The target is a pyridoxamine 5'-phosphate oxidase N-terminal domain-containing protein from Kutzneria. Its binding site spans several strands, the loops around them and neighbouring helices, and mixes hydrophobic, polar and charged side chains.

Target sequence: MDLPEQAARRLAEERFLWLTTITASGAPAPTPVWFVPQGADLVVYSEPNARKIANIERQPLVSAHFNADPEGHEIVVLHCRAQVERGVSVAAHTEYLAKYREGLAALGQTVEQADQLYTVRLRLTPRRVWLGPEAPAG

The starting design is a helical minibinder of 73 residues: SADEYINAIDLSPKSVMIMARNFEKKHGKKEAKKFLEKLAEAFLQQNGNQVDSEEEIEELKKEKEELLKKLDD

The two are predicted to dock like this:
């Protein structure tokens, strides 16, 4: 799926997004996550026992969105299907490390430690993009 | 800032202890205990927001309590 330029710009510029997964009772559970674009997808690295992974395995339809400005402009919502990829290496993902190495250091983690911790990759494939009711005509 | 990063990185007992132990090496045990308290609470809040049963919440609270004891000796 080719993303509109506005959505692609936010994906390239933003430091985090809101990932919303569905709990066992069917309730939405939004949480901020680190992310990078990869091809047509977004990827999030996670620890194996994070509760959002169980939510995704139960219901792979999720949403990803960014903060709008205080007036409600600059809306980007991605409706995604999520895949859980286990046994991955975050240290092998150059663009992810370029984006978040400073954050890992601020939290007192080395890249080697992060590679041992964040062994699950959540692959979010956008299926539909919503830019809000005021989005410019294409 | 470190506070912004805590909000969006996954936290588990393992990652919390790695961060707390590395902080201890740099800043001493007293400061590391303060940081551990922040990380353990963030762990509970982050994962508690992803579940909706009392049993799962209570399990997370017990995990937080165990974390808080790790730097005592």
């Amino acid at each position: 799926m080719d993303l509109p330029e506005q959505a692609a710009r936010r994906l390239a510029e933003e430091r985090f997004l809101w990932l919303t997964t569905i709990t066992a009772s069917g309730a939405p559970a939004p949480t901020p996550v680190w992310f990078v674009p990869q091809g047509a997808d977004l990827v999030v690295y996670s620890e194996p026992n994070a509760r959002k992974i169980a939510n995704i395995e139960r219901q792979p339809l999720v949403s990803a969105h960014f903060n709008a400005d205080p007036e409600g402009h600059e809306i980007v919502v991605l409706h995604c299907r999520a895949q859980v990829e286990r046994g991955v290496s975050v240290a092998a993902h150059t663009e992810y490390l370029a984006k978040y190495r400073e954050g890992l250091a601020a939290l007192g983690q080395t890249v080697e430690q992060a590679d041992q911790l964040y062994t699950v990759r959540l692959r979010l494939t956008p299926r539909r993009v919503w830019l809000g009711p005021e989005a410019p005509a294409g | 800032s470190a506070d912004e990063y805590i909000n969006a990185i996954d936290l588990s007992p393992k990652s919390v202890m790695i961060m707390a132990r590395n902080f201890e090496k740099k800043h001493g045990k007293k400061e590391a205990k303060k940081f551990l308290e922040k990380l353990a609470e963030a762990f509970l809040q982050q994962n508690g927001n992803q579940v909706d049963s009392e049993e799962e919440i209570e399990e997370l609270k017990k995990e937080k309590e165990e974390l808080l004891k790790k730097l005592d000796d």

All structures and binding outcomes here are computed, and none is measured experimentally. Each candidate adds one mutation to the parent sequence, which is the best design up to that point.

Predicted binding after D10Q is about unchanged. In the loop after the binder's first helix, Asp10 hydrogen bonds to the target's Ser46 and Glu47 backbone and forms a salt bridge with its Lys52. Glutamine gives up both hydrogen bonds, but rests against the target's Ser46, Glu47 and Ala50 and hydrogen bonds to Lys52. These changes appear to cancel, and Asp10 stays.

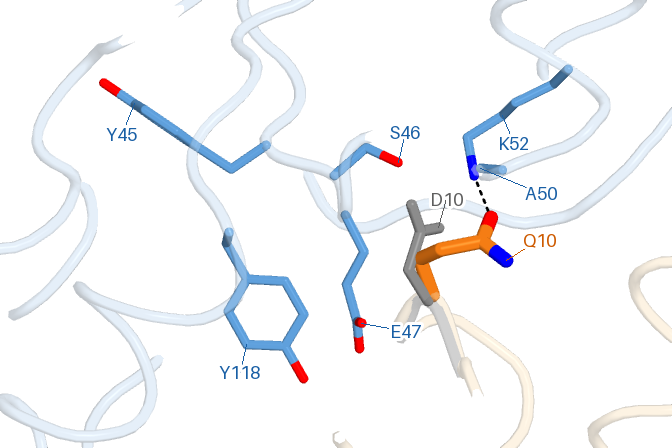
D10Q beside target Ser46, Glu47 and Lys52, with the old side chain in gray, the new one in orange and target residues in blue. In every panel, a dashed line is a polar contact in that particular model; some don't hold up in repeat predictions, and the text doesn't count them.

With D10S, predicted binding gets better. Serine loses the salt bridge but keeps aspartate's hydrogen bonds to the target's Ser46 and Glu47 backbone, and adds close contact with its Glu47 and Tyr118. Since neutral glutamine brings no gain, removing the charge seems insufficient; a small side chain that preserves the hydrogen bonds probably fits best. D10S joins the parent sequence.

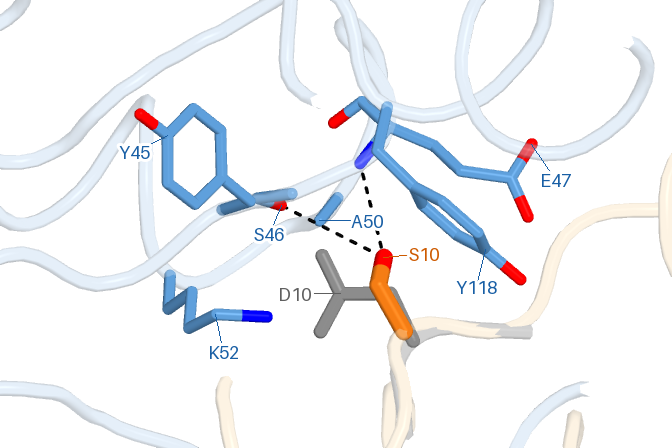
D10S with target Ser46, Glu47, Lys52 and Tyr118.

In the L11I candidate, the binder's modelled hold on the target is essentially the same. Leucine and isoleucine at this loop position both only graze the target's Glu47, so their different branching has little to act on. Leu11 stays.

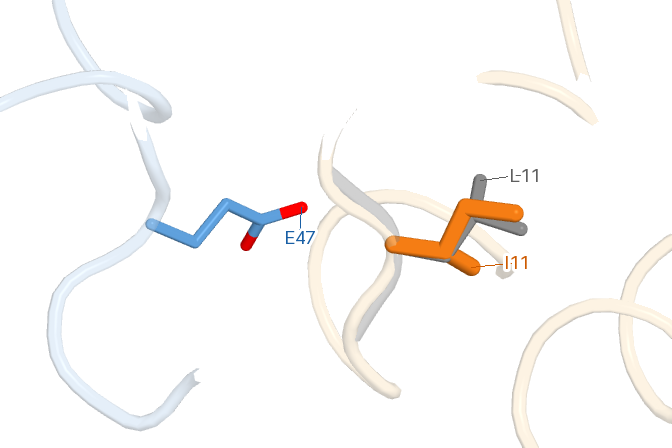
L11I with target Glu47.

Q50R makes a much worse binder by prediction. Gln50, in the binder's third helix, hydrogen bonds to the target's Thr21, Asn55 and Ala29 backbone while lying against its Thr31, Arg51 and Lys52. Arginine trades those bonds for one to Thr31 and brings a positive charge close to Lys52, and the binder's Asn47 loses its bond to the target's Arg51 backbone. Repulsion and extra bulk are plausible causes. The mutation is dropped.

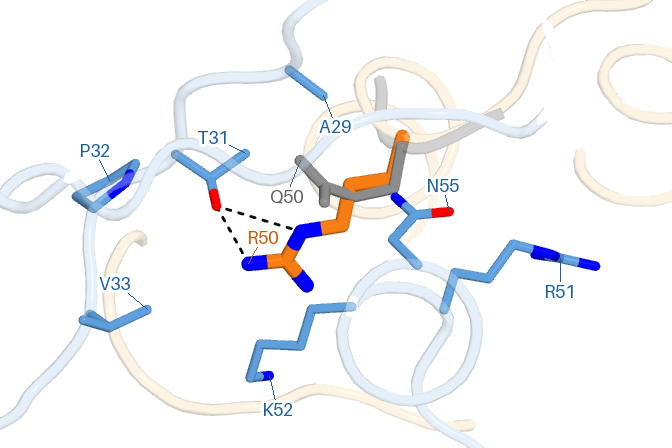
Q50R with target Ala29, Thr31, Arg51, Lys52 and Asn55.

Next to the parent sequence, the D52R candidate is predicted to bind far worse. Asp52, in the loop after the binder's third helix, hydrogen bonds to the target's Thr23 and to both the side chain and backbone of Ser25. Arginine instead lies along the target's Thr23 and Ala27 and bonds to its Pro28 backbone. A short carboxylate can accept bonds from hydroxyls and backbone amides, a role that a long donor probably cannot fill. Asp52 is retained.

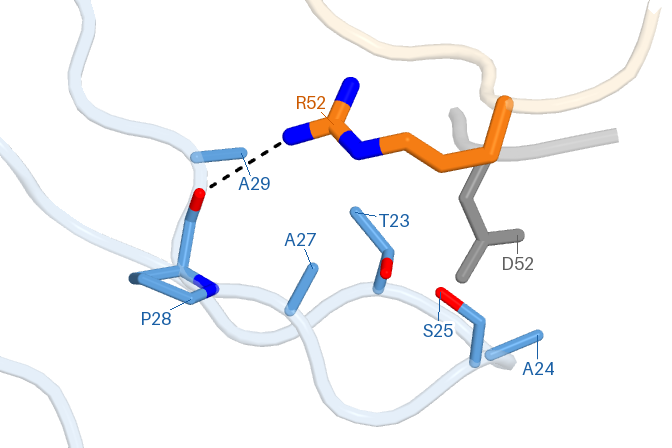
D52R with target Thr23, Ser25, Ala27 and Pro28.

Carrying F35Y, the binder forms a stronger computed interaction than the parent sequence does. Phe35, in its third helix, has no stable contact with the target, whereas tyrosine's hydroxyl reaches the backbone of the target's Leu107. The likely benefit is a new hydrogen bond with the aromatic ring preserved. The binder's Asp52 also picks up a bond to the target's Ala24 backbone. The parent sequence now carries D10S and F35Y.

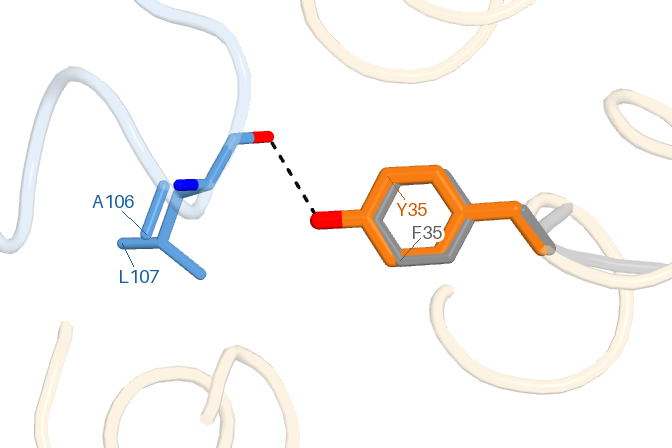
F35Y with target Ala106 and Leu107.

After V51I, predicted binding is about level. Valine and isoleucine in this binder loop both lean on the target's Arg51, and the extra methyl finds no new partner. The binder's Asp52 loses its bond to the target's Ala24 at no evident cost. Val51 stays.

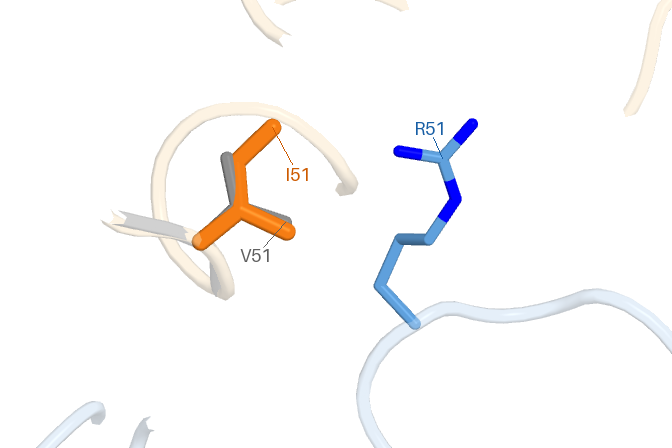
V51I with target Arg51.

When it comes to I57Y, predicted binding stays roughly where it was. Neither side chain, in the binder's fourth helix, makes lasting contact with the target. A salt bridge appears between the binder's Glu56 and the target's Arg51 without a net gain, and the mutation is not kept.

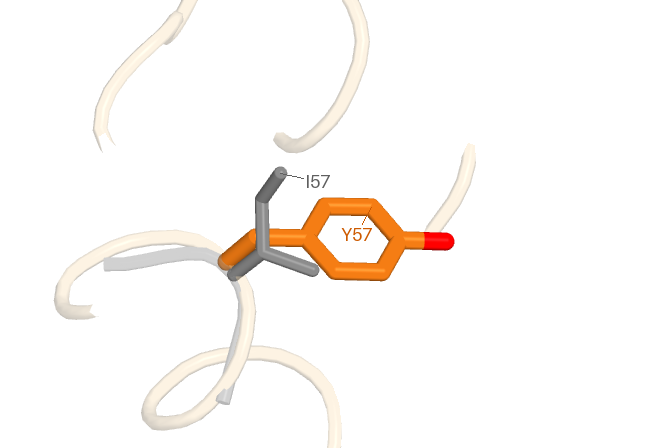
I57Y, with no target residue near enough to be drawn.

In a candidate that revisits L11I, now alongside the binder's Tyr35, the modelled hold is again unchanged. Either side chain just brushes the target's Glu47. The binder's Asn49 gains a bond to the target's Pro30 backbone, to no apparent effect, and Leu11 remains.

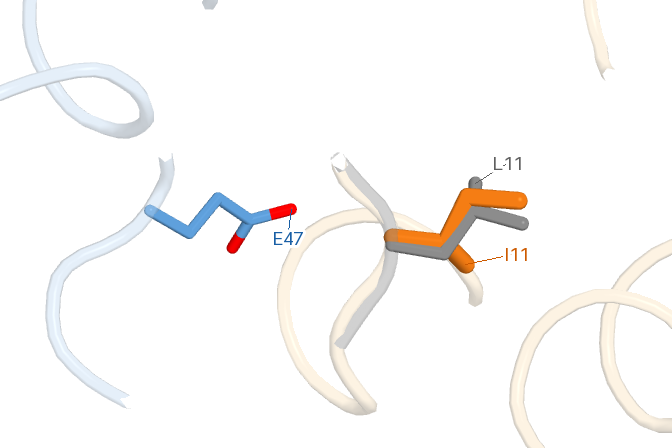
L11I with target Glu47.

H27E gives no appreciable change in predicted binding. This position in the binder's second helix has no persistent target contact as histidine or glutamate, so the new charge has no partner across the interface. His27 stays.

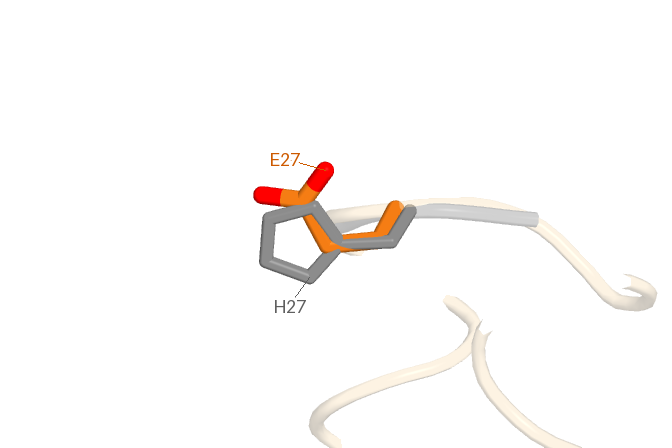
H27E, with no target residue within drawing range.

Compared with the parent sequence, the N47Q candidate is expected to bind about equally well. Both amides, in the binder's third helix, rest on the target's Arg51 and hydrogen bond to its backbone, so the extra length seems tolerated. Bonds from binder Ser10 to target Ser46 and from binder Gln50 to target Asn55 lapse without a clear penalty. Asn47 is retained.

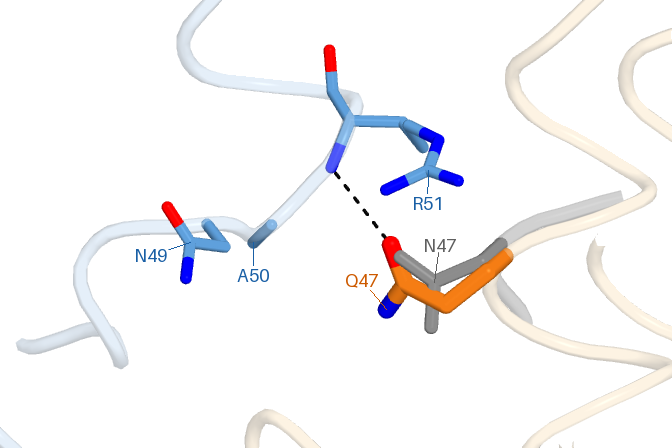
N47Q with target Asn49, Ala50 and Arg51.

With Q50D, the binder's computed interaction roughly matches that of the parent sequence. Aspartate loses glutamine's side-chain bonds to the target's Thr21, Ala29 and Asn55, but keeps a bond from its own backbone to Asn55 and forms a salt bridge with the target's Lys52. A negative charge appears acceptable where arginine is not, though it offers no advantage. Gln50 stays.

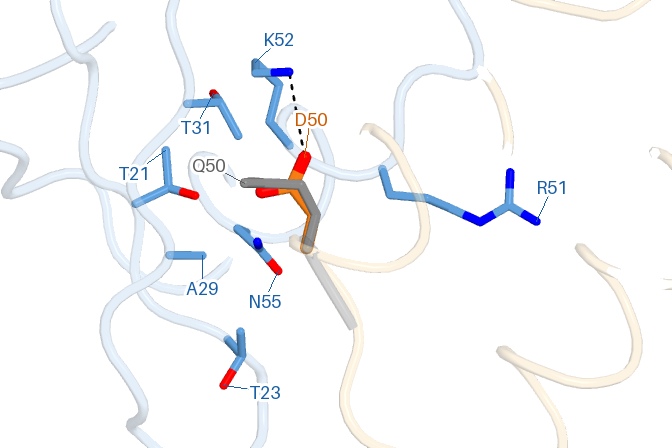
Q50D with target Thr21, Ala29, Lys52 and Asn55.

Predicted binding after Q50S is about unchanged. Serine keeps only the contact with the target's Arg51 and the backbone-mediated bond to its Asn55, with no salt bridge to compensate. Glutamine's side-chain bonds therefore look dispensable, which suggests that arginine's penalty comes from its charge or size. The mutation is not carried forward.

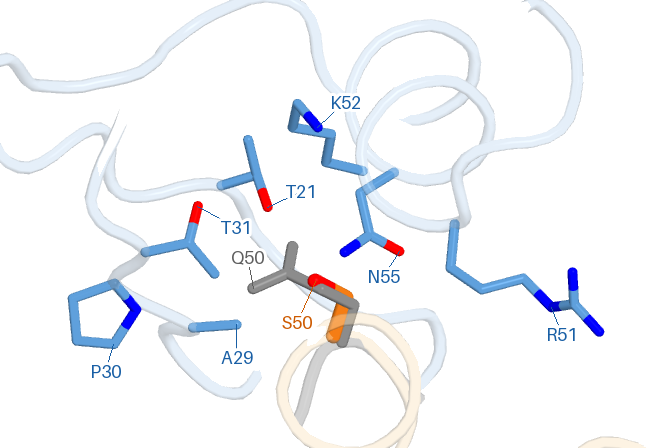
Q50S with target Thr21, Thr31, Arg51 and Asn55.

For I18L, predicted binding stays much as it was. Ile18, in the binder's second helix, sits against the target's Gln113 and Leu117, while leucine touches only Gln113. The binder's Lys14 and Ser15 also cover Leu117, which may soften the loss. Ile18 remains.

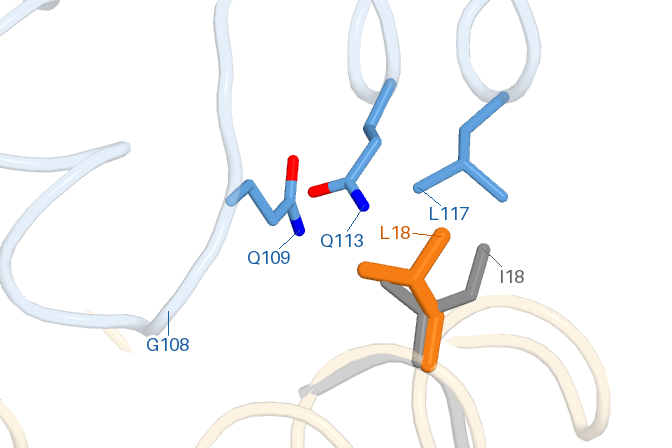
I18L with target Gln113 and Leu117.

In the Y5S candidate, the modelled hold on the target is about the same. Tyr5, in the binder's first helix, spreads across the target's Trp34, Gly103, Ala106 and Leu107. Serine still meets Trp34 and Leu107, so the ring's additional coverage seems to contribute little. Tyr5 is kept.

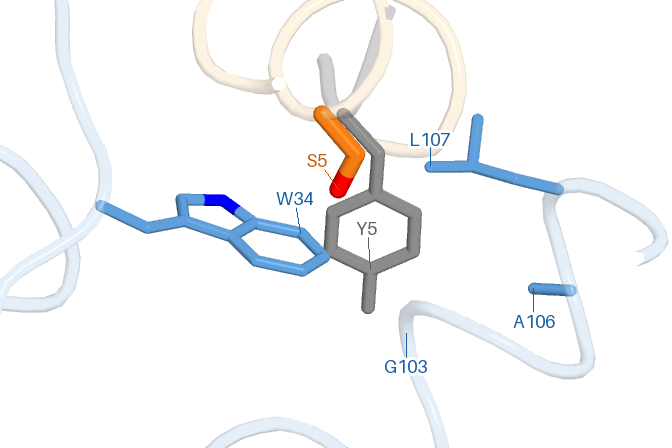
Y5S with target Trp34, Gly103, Ala106 and Leu107.

L60F yields a much worse binder in the predictions. Leu60, in the binder's fourth helix, only skims the target's Arg51, and phenylalanine has no steady contact, which does little to explain so large a drop. Farther away, the binder's Ala8 loses contact with the target's Trp34, and its Ser10 and Ser15 lose contacts with the target's Glu47, although its Glu56 gains a salt bridge to Arg51. The larger ring may disturb the binder's own packing and shift how it sits. Leu60 stays.

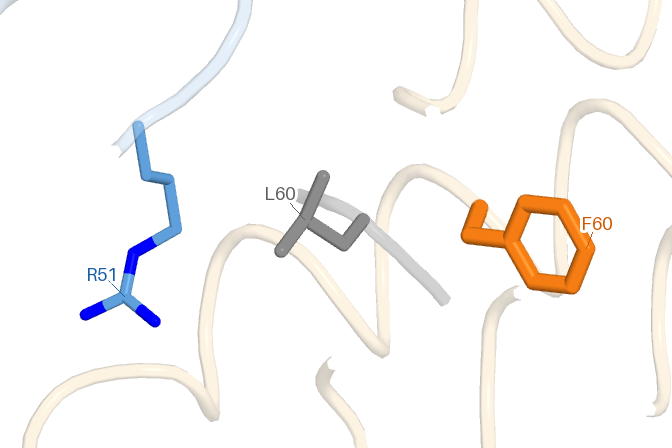
L60F with target Arg51.

The best design overall carries D10S and F35Y. It is predicted to bind far better than the starting design, and its interface is modelled with confidence.

Final sequence: SADEYINAISLSPKSVMIMARNFEKKHGKKEAKKYLEKLAEAFLQQNGNQVDSEEEIEELKKEKEELLKKLDD

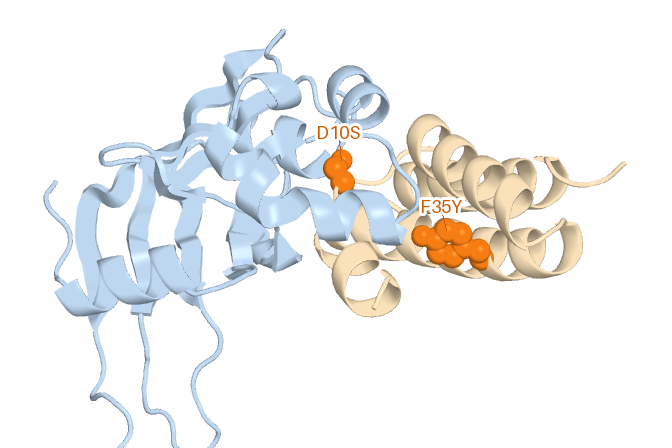
The final complex, with the target in pale blue, the binder in pale orange and the side chains that differ from the start as orange spheres.

The predictions favor a binder that combines hydrophobic coverage with short, well-placed polar groups. In the final model, the binder's Tyr5, Ile6, Ala8, Ile9 and Met19 cover the patch around the target's Trp34 and Leu107, and Ala8 pairs backbone to backbone with Trp34. The binder's Ser12 and Ser15 bond to the target's Glu47, its Ile18 and Asn22 meet the target's Gln113, and its Asn47, Val51 and Glu63 surround the target's Arg51. Many of these positions are not varied, so their individual importance is unknown.

The clearest predicted preferences are a small hydroxyl side chain at binder position 10, facing the target's Ser46 and Glu47; tyrosine at binder position 35, reaching the target's Leu107 backbone; and a short acceptor such as aspartate at binder position 52, against the target's Thr23 and Ser25. Binder position 50 accepts glutamine, aspartate or serine, and the substitutions tried at binder positions 5, 11, 18, 27, 47, 51 and 57 make little difference. The predictions disfavor arginine at binder position 50, beside the target's Lys52, arginine in place of the binder's Asp52, and phenylalanine in place of its Leu60, even though that leucine hardly meets the target.